# Reading a helical minibinder against a GIY-YIG domain, one mutation at a time

The surface covered here is a helical face of the target, edged by a strand and a few loops. Target residues Ala64, Ile68 and Leu71 give it a greasy stripe, Lys54, Lys69 and Arg76 add positive charge, and Asp60 and Glu61 add negative charge. His101, His102 and Gly103 border the far side.

The target is a GIY-YIG catalytic domain-containing protein from Alcaligenaceae, a fold best known from DNA-cutting enzymes. The binder is a 71-residue minibinder that reaches this surface mainly with its first and third helices. All structures and outcomes here are computed by a prediction model; none has been confirmed by experiment.

Target sequence: MLVTYIYVYKLNNGCYYVGRTTRPHRRYNQHETGKGSAWTRLHGGAVLVECIPKTVKDEDEADAAENIKTLQLMQRYGWQKVRGGWFCGVDEVQTEKNLRHHGVFDLVAFPPPNPRIR

Starting binder sequence: NILASMTEAERRRVLAFLIRAEDDEDAIAAFVARLRGGGDDDEDEAERRRRALREQRELFRQLMEYFSRNQ

Folding the sequences together gives this model.
Amino acid sequence: MLVTYIYVYKLNNGCYYVGRTTRPHRRYNQHETGKGSAWTRLHGGAVLVECIPKTVKDEDEADAAENIKTLQLMQRYGWQKVRGGWFCGVDEVQTEKNLRHHGVFDLVAFPPPNPRIR
Amino acid sequence: NILASMTEAERRRVLAFLIRAEDDEDAIAAFVARLRGGGDDDEDEAERRRRALREQRELFRQLMEYFSRNQ
């Protein structure tokens, strides 16, 4: 079992970035040193708003956790405003193509109402 | 393989739920119990929750692969 941290940066313009790290102490330093994704640098104003440990079996589960979080935020804030996981490229046209390739575009472009456990 | 027992509509509903309920351990545990049609009454609640979380990640992975291949 491995521990990975799923982190979320809030950026300018209502944008978000989702990533993961095994070294959560560096989240503050990444902002201070100008390191980060192209998305984070493009929008700027990055503030760490979430950093959650996940116990995972391997890298595939870590990828799943990162992707689940990315898709959840896409549903919440709009798919065009969020990047992370397999959907971390800046370009909007390519991001839509990737979402369609993975069969999830409709889930994030037309999200269902908040389902209750019933 | 639980995917084989689902309709296409069920697969989409399950994927949508897994995305929305990402951090809600109680919601995930309840959903997995309802999906299975009930639980083992001898399993304690902590063990049930741990199993449900493992099943969530594996099911998400299988569904993402399924929809990627069937585009």

The starting design is the first parent. Each step changes one binder residue of the current parent, and a mutation is carried forward only if the result is predicted to be better.

## Ile19Trp

Binder Ile19 sits on helix 1, against target Leu71 and Gln72. Does swapping it for the much larger tryptophan gain or lose predicted affinity relative to the parent?

Prediction: it loses affinity, by a large margin, and the parent stays. The model settles on no placement it trusts, so new contacts can't be read. Tryptophan's bulk may be too much for this spot.

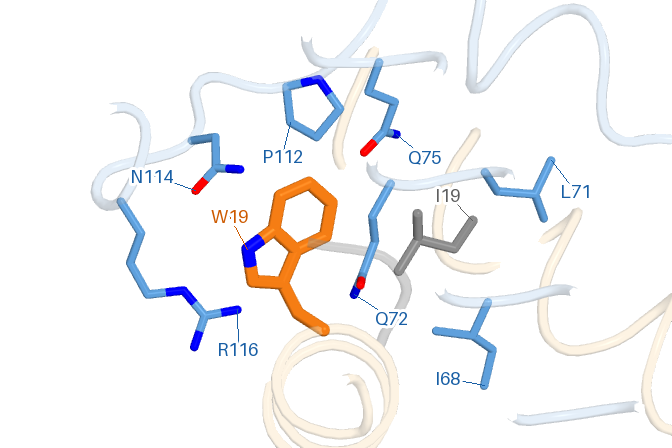
Ile19Trp on the binder, with the old side chain in gray, the new one in orange and target residues, including Leu71 and Gln72, in blue. Dashes in these pictures mark polar contacts in a single prediction; some don't hold up in repeat predictions, and the text doesn't count them.

## Ile19Asp

The same binder residue, touching the same Leu71 and Gln72, now becomes a small, charged aspartate. How does this variant fare against the parent?

Prediction: it fares much worse, and the parent stays. Again the pose is too uncertain to read. A likely reason is that a negative charge is a poor substitute for a greasy side chain beside Leu71.

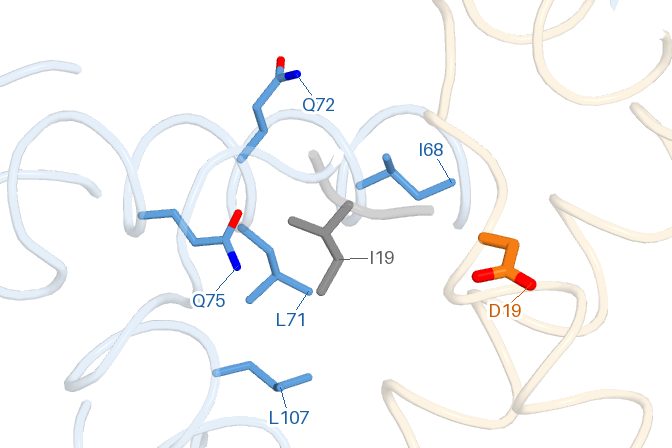
Ile19Asp laid onto the earlier design's pose, near target Leu71, Gln72 and Leu107.

## Arg57Gln

Binder Arg57, on helix 3, forms a salt bridge with target Glu61, hydrogen-bonds to the backbone of Thr55 and touches Val56. What is the net effect on predicted binding when it becomes glutamine?

Prediction: a net loss, and the parent stays. No reliable new pose emerges. Glutamine is uncharged, so it cannot keep the salt bridge to Glu61, which may account for the loss.

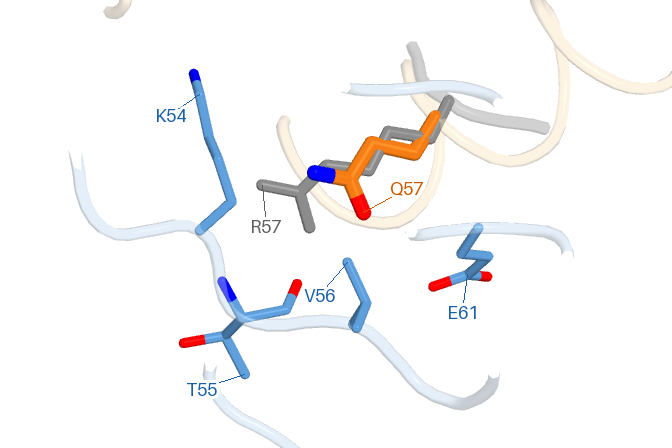
Arg57Gln on the binder, with target Lys54, Thr55, Val56 and Glu61.

## Gln71Leu

Binder Gln71 is at the very end of the chain, in a loop beside target His101 and Gly103. Does leucine here raise or lower predicted affinity?

Prediction: it lowers affinity, and the parent stays. The variant's contacts are not reliably modelled. Leucine gives up glutamine's polar group in a polar neighborhood, a plausible but unproven cause.

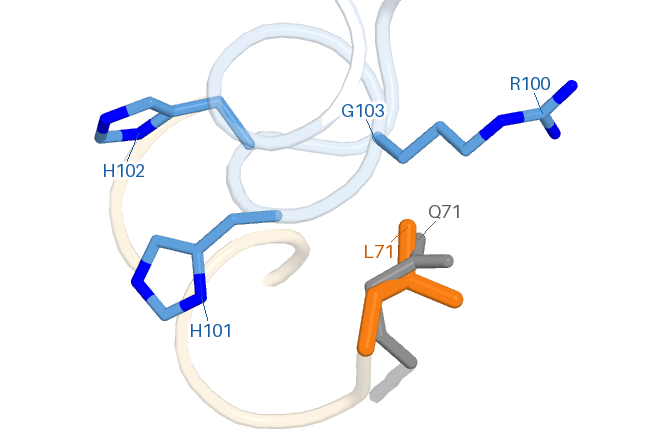
Gln71Leu on the binder, with target Arg100, His101, His102 and Gly103.

## Arg57Tyr

Back to binder Arg57, with its salt bridge to Glu61, its hydrogen bond to the Thr55 backbone and its contact with Val56. This time the replacement is tyrosine. How does it fare?

Prediction: far better, and Tyr57 joins the parent. The ring touches target Val56, Glu61, Ala64, Ala65 and Ile68. Binder Arg61 also gains a salt bridge with Asp60, while hydrogen bonds from Arg20 and Ser68 disappear. The broad, partly greasy ring probably suits this patch better than a charge does.

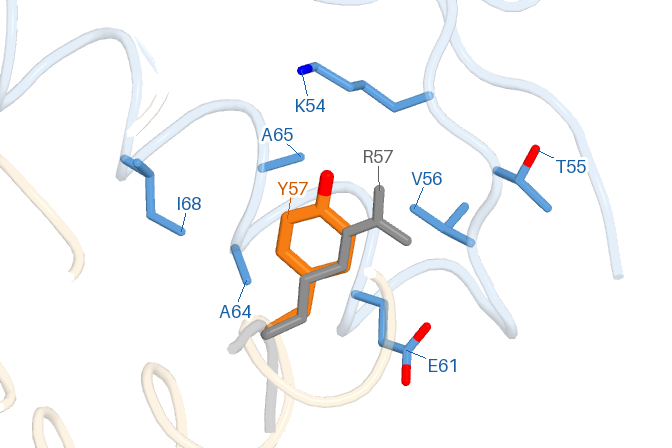
Arg57Tyr on the binder, with target Val56, Glu61, Ala64, Ala65 and Ile68 among the residues drawn.

## Asp41Pro

Binder Asp41 lies in a loop and has no steady contact with the target. What is the net effect on predicted binding of making it proline?

Prediction: a net gain, and Pro41 joins Tyr57 in the parent. Position 41 still touches nothing on the target. Elsewhere, binder Arg12 gains a salt bridge with target Asp106 and Ser68 loses its contact with His101. Proline is a rigid residue, so it may steady the loop, but the contacts can't show that.

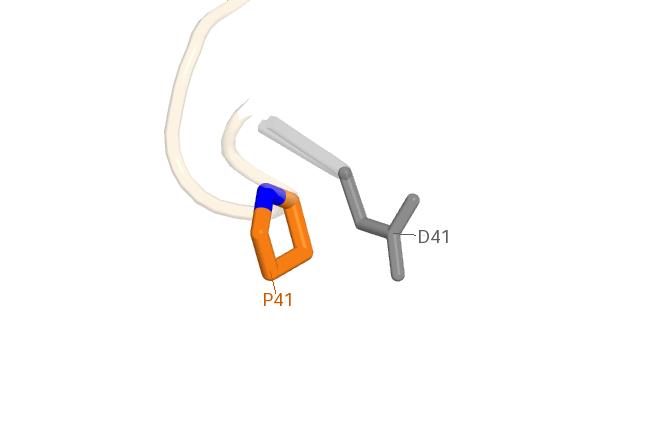
Asp41Pro in a binder loop, with no target residue close enough to be drawn.

## Asp23Phe

Binder Asp23, in the loop after helix 1, forms salt bridges with target Lys54 and Lys69, though it also sits near the like-charged Glu50. Does phenylalanine gain or lose predicted affinity?

Prediction: it loses affinity, and the parent stays. Phe23 makes no steady contact with the target, and binder Ile19 trades its contacts with Gln72 for one with Leu107. The likely cost is the lost charge pairing with the two lysines.

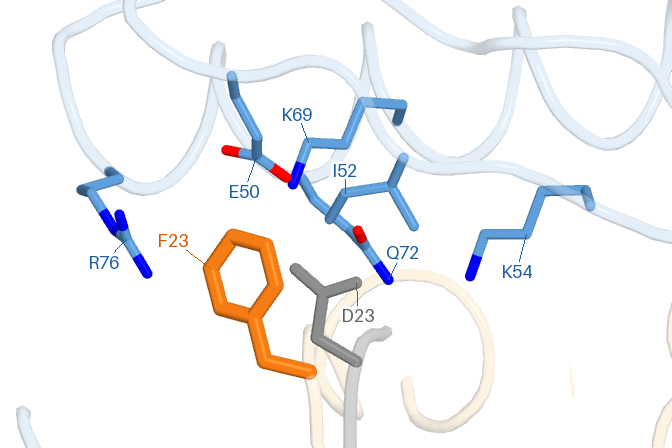
Asp23Phe on the binder, with target Glu50, Lys54, Lys69 and Arg76 among the residues drawn.

## Phe60Leu

Binder Phe60, on helix 3, is set among target Ala64, Asn67, Ile68 and Leu71. How does the smaller leucine fare there?

Prediction: much worse, and the parent stays. Leu60 keeps Ala64 and Ile68 but loses Asn67 and Leu71. Binder Arg61 also loses its salt bridge with Asp60, despite new contacts from Ile19 and Met64. Leucine is probably too small to fill the space of the aromatic ring.

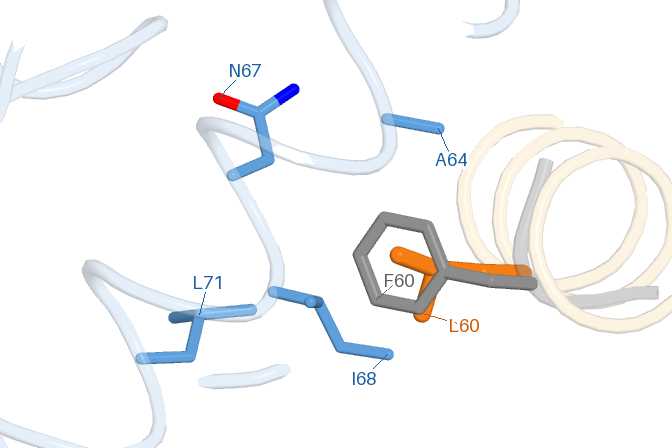
Phe60Leu on the binder, with target Ala64, Asn67, Ile68 and Leu71.

## Tyr57Lys

The parent's Tyr57 touches target Val56, Glu61, Ala64, Ala65 and Ile68. What is the net effect on predicted binding of replacing it with lysine?

Prediction: a large net loss, and the parent stays. Lys57 touches only Glu61. Its opposite charge suits that one residue, but apparently does not make up for the ring's contacts with the greasy neighbors.

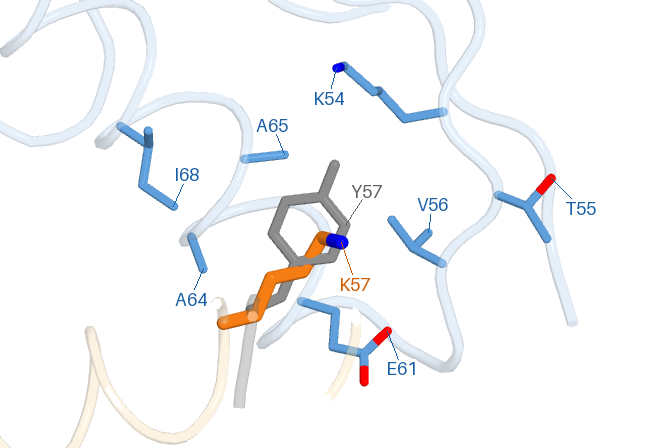
Tyr57Lys on the binder, with target Val56, Glu61, Ala64, Ala65 and Ile68 among the residues drawn.

## Ser68Trp

Binder Ser68, near the end of helix 3, only grazes target His101 and His102. Does a large tryptophan gain or lose predicted affinity?

Prediction: it loses affinity, and the parent stays. Trp68 lies against both histidines, and its backbone hydrogen-bonds to His101, so the local contacts actually grow. Yet the salt bridges from binder Arg12 to Asp106 and from Arg61 to Asp60 vanish, which may outweigh that.

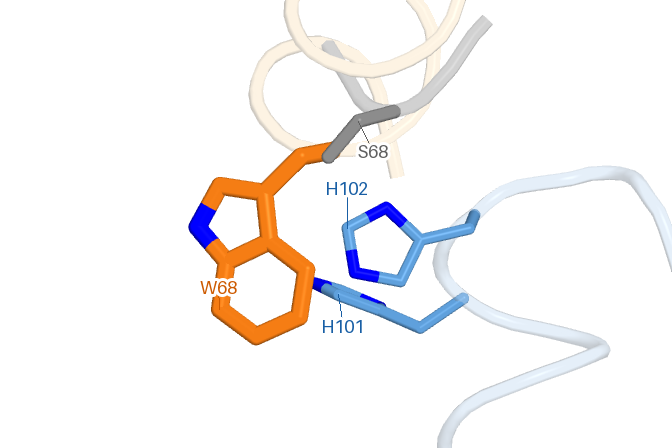
Ser68Trp on the binder, with target His101 and His102.

## Ile19Arg

In the current parent, binder Ile19 touches target Leu71, Gln72 and Gln75, and its backbone hydrogen-bonds to Gln72. How does a long, positively charged arginine fare?

Prediction: much worse, and the parent stays. No trustworthy pose results. As with aspartate, a charge probably sits badly where a greasy side chain met Leu71.

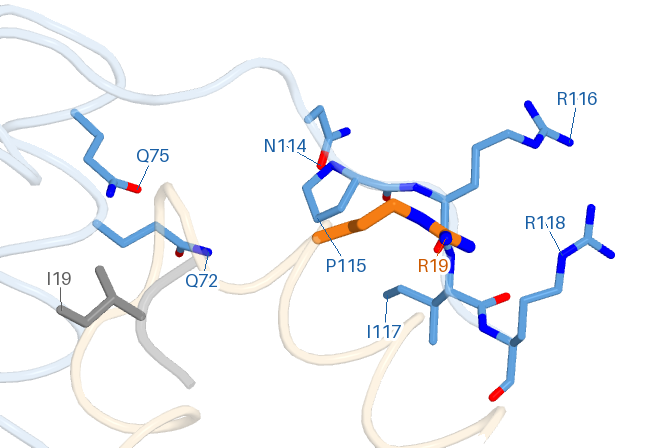
Ile19Arg laid onto the earlier design's pose, near target Gln72, Gln75 and Arg116 among others.

## Phe17Leu

Binder Phe17 is on helix 1 but has no steady contact with the target. What is the net effect on predicted binding of trimming it to leucine?

Prediction: a net loss, and the parent stays. Leu17 has no steady contact either, and nothing else at the interface changes to explain the result.

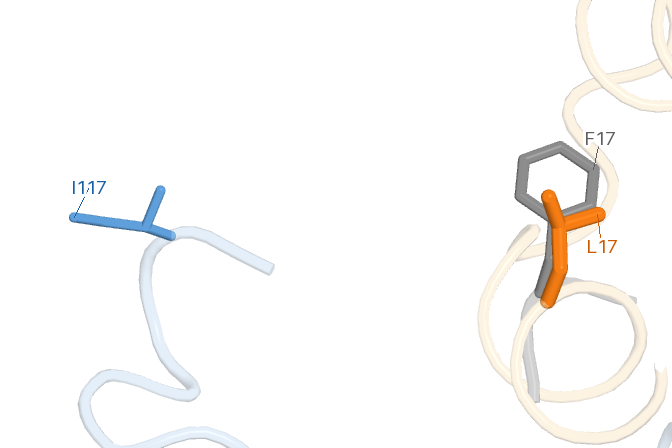
Phe17Leu on the binder, with target Ile117.

## Glu22Tyr

Binder Glu22, just after helix 1, forms salt bridges with target Lys54 and Lys69, touches Ile68 and Gln72, and hydrogen-bonds to Gln72 through its backbone. Does tyrosine gain or lose predicted affinity?

Prediction: neither, to any clear degree, and the parent stays. Tyr22 touches Lys54, Ala65, Ile68 and Lys69, and its side chain hydrogen-bonds to the Ala65 backbone. Binder Asp23 switches a salt bridge from Lys54 to Arg76. The new contacts seem roughly to repay the lost charge pairs.

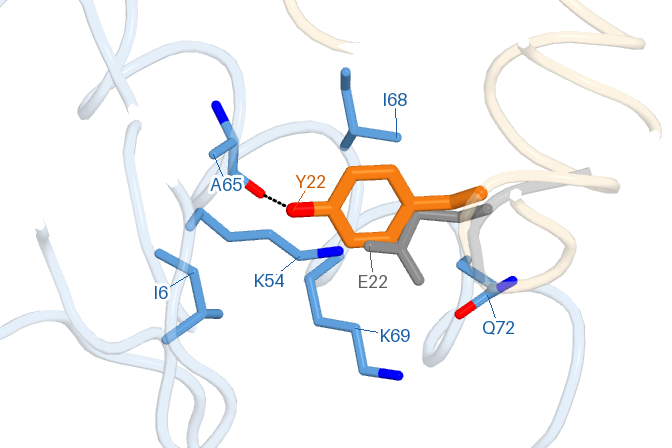
Glu22Tyr on the binder, with target Lys54, Ala65, Ile68, Lys69 and Gln72 among the residues drawn.

## Arg54Trp

Binder Arg54, on helix 3, touches target Met1 and Thr55. How does tryptophan fare in its place?

Prediction: worse, and the parent stays. Trp54 still meets Met1 and hydrogen-bonds to the Thr55 backbone, so the local contacts don't explain the drop. Binder Arg12 does lose its salt bridge with Asp106, a possible contributor.

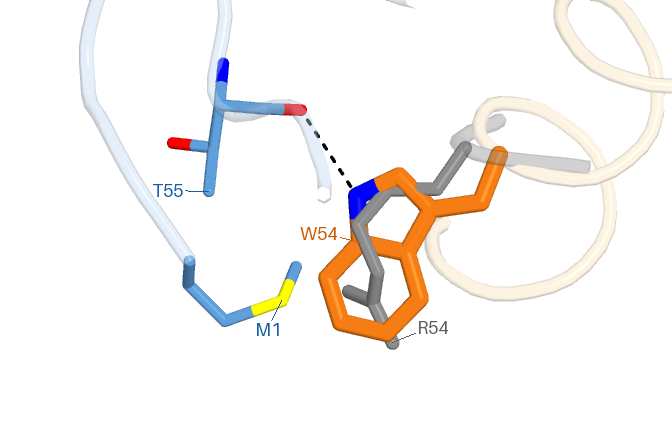
Arg54Trp on the binder, with target Met1 and Thr55.

## Phe17Trp

Binder Phe17, still without a steady target contact, now becomes the larger tryptophan. What is the net effect on predicted binding?

Prediction: a large net loss, and the parent stays. Trp17 makes only a glancing contact with target Pro115. Nothing at the interface accounts for so large a drop; the cause may lie within the binder itself.

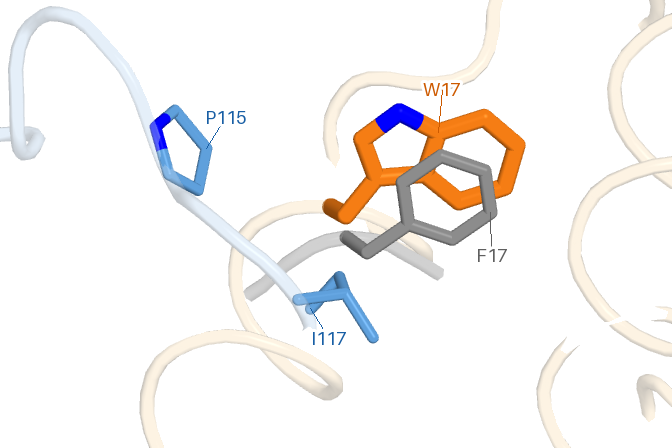
Phe17Trp on the binder, with target Pro115 and Ile117.

## Ala21Asn

Binder Ala21, at the end of helix 1, makes slight contact with target Gln72. Does asparagine gain or lose predicted affinity?

Prediction: it gains affinity, and Asn21 joins Tyr57 and Pro41 in the parent. Asn21 itself touches Gln72 as lightly as before. Nearby, binder Asp23 gains a hydrogen bond to Gln72 and Glu22 a contact with Lys69, while Arg12 loses its salt bridge with Asp106. The benefit may come through these neighbors, though that is uncertain.

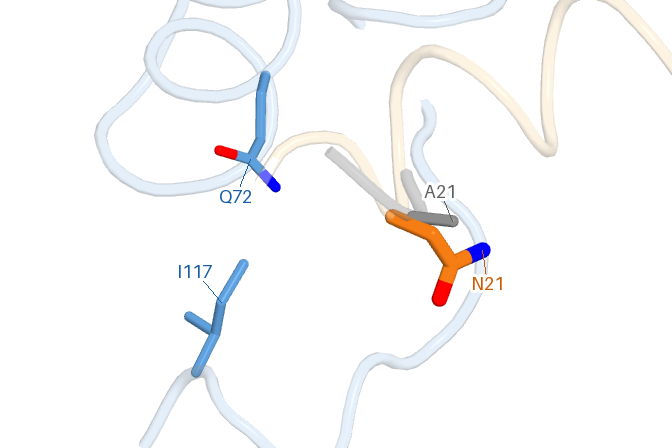
Ala21Asn on the binder, with target Gln72 and Ile117.

## Gln71Arg

Binder Gln71, in the parent, touches target Gly103. How does arginine fare there?

Prediction: about equally, and the parent stays. Arg71 keeps the Gly103 contact. Binder Arg12 regains its salt bridge with Asp106, but Asp23 loses one with Arg116 and Ser68 a hydrogen bond to His101, a mix that fits a near-even result.

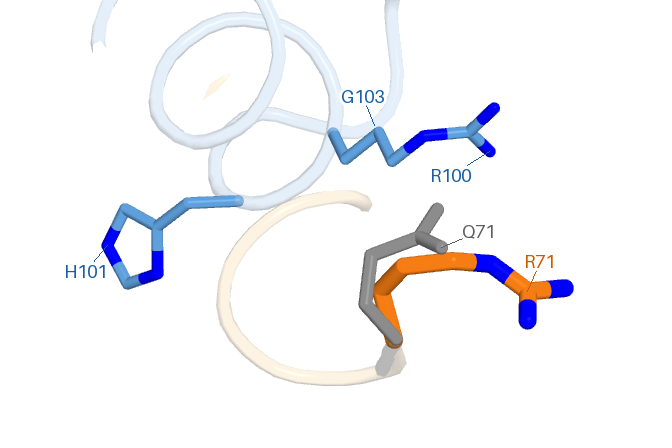
Gln71Arg on the binder, with target Arg100, His101 and Gly103.

## The final design

The best design carries Arg57Tyr, Asp41Pro and Ala21Asn, and is predicted to be far better than the start.

Final binder sequence: NILASMTEAERRRVLAFLIRNEDDEDAIAAFVARLRGGGDPDEDEAERRRRALREQYELFRQLMEYFSRNQ

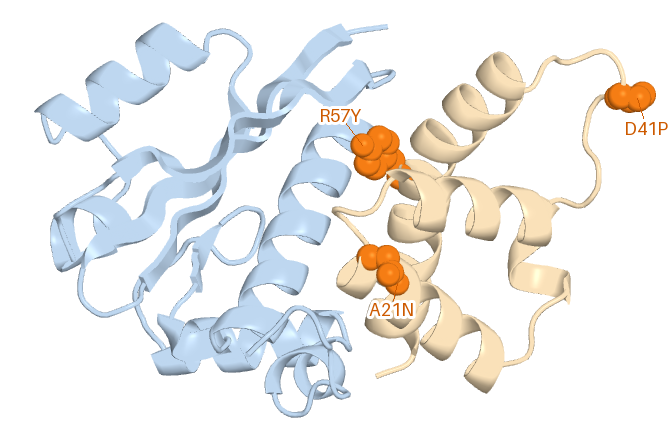
The whole final complex, target in pale blue and binder in pale orange, with the changed side chains as orange spheres.

## What this target wants from a binder

The predictions favor a greasy, aromatic center. Binder position 57 does best with tyrosine against target Val56, Ala64, Ala65 and Ile68; arginine, glutamine and lysine all rank lower. Position 60 favors phenylalanine over leucine. Position 19 favors isoleucine, and both charged residues and tryptophan are best avoided there.

Around that center, negative charge suits target Lys54, Lys69 and Arg76. Aspartate at 23 is favored over phenylalanine, while position 22 appears to accept either glutamate or tyrosine. At the histidine edge, small Ser68 is favored over tryptophan, and position 71 tolerates glutamine or arginine but not leucine.

More contact is not always better: tryptophan at 54 or 68 keeps or adds local contacts and still ranks lower. Nor do contacts tell everything. Phe17 is best left alone, and Pro41 helps in the predictions, although neither steadily touches the target. Asn21 helps too, for reasons that remain unclear.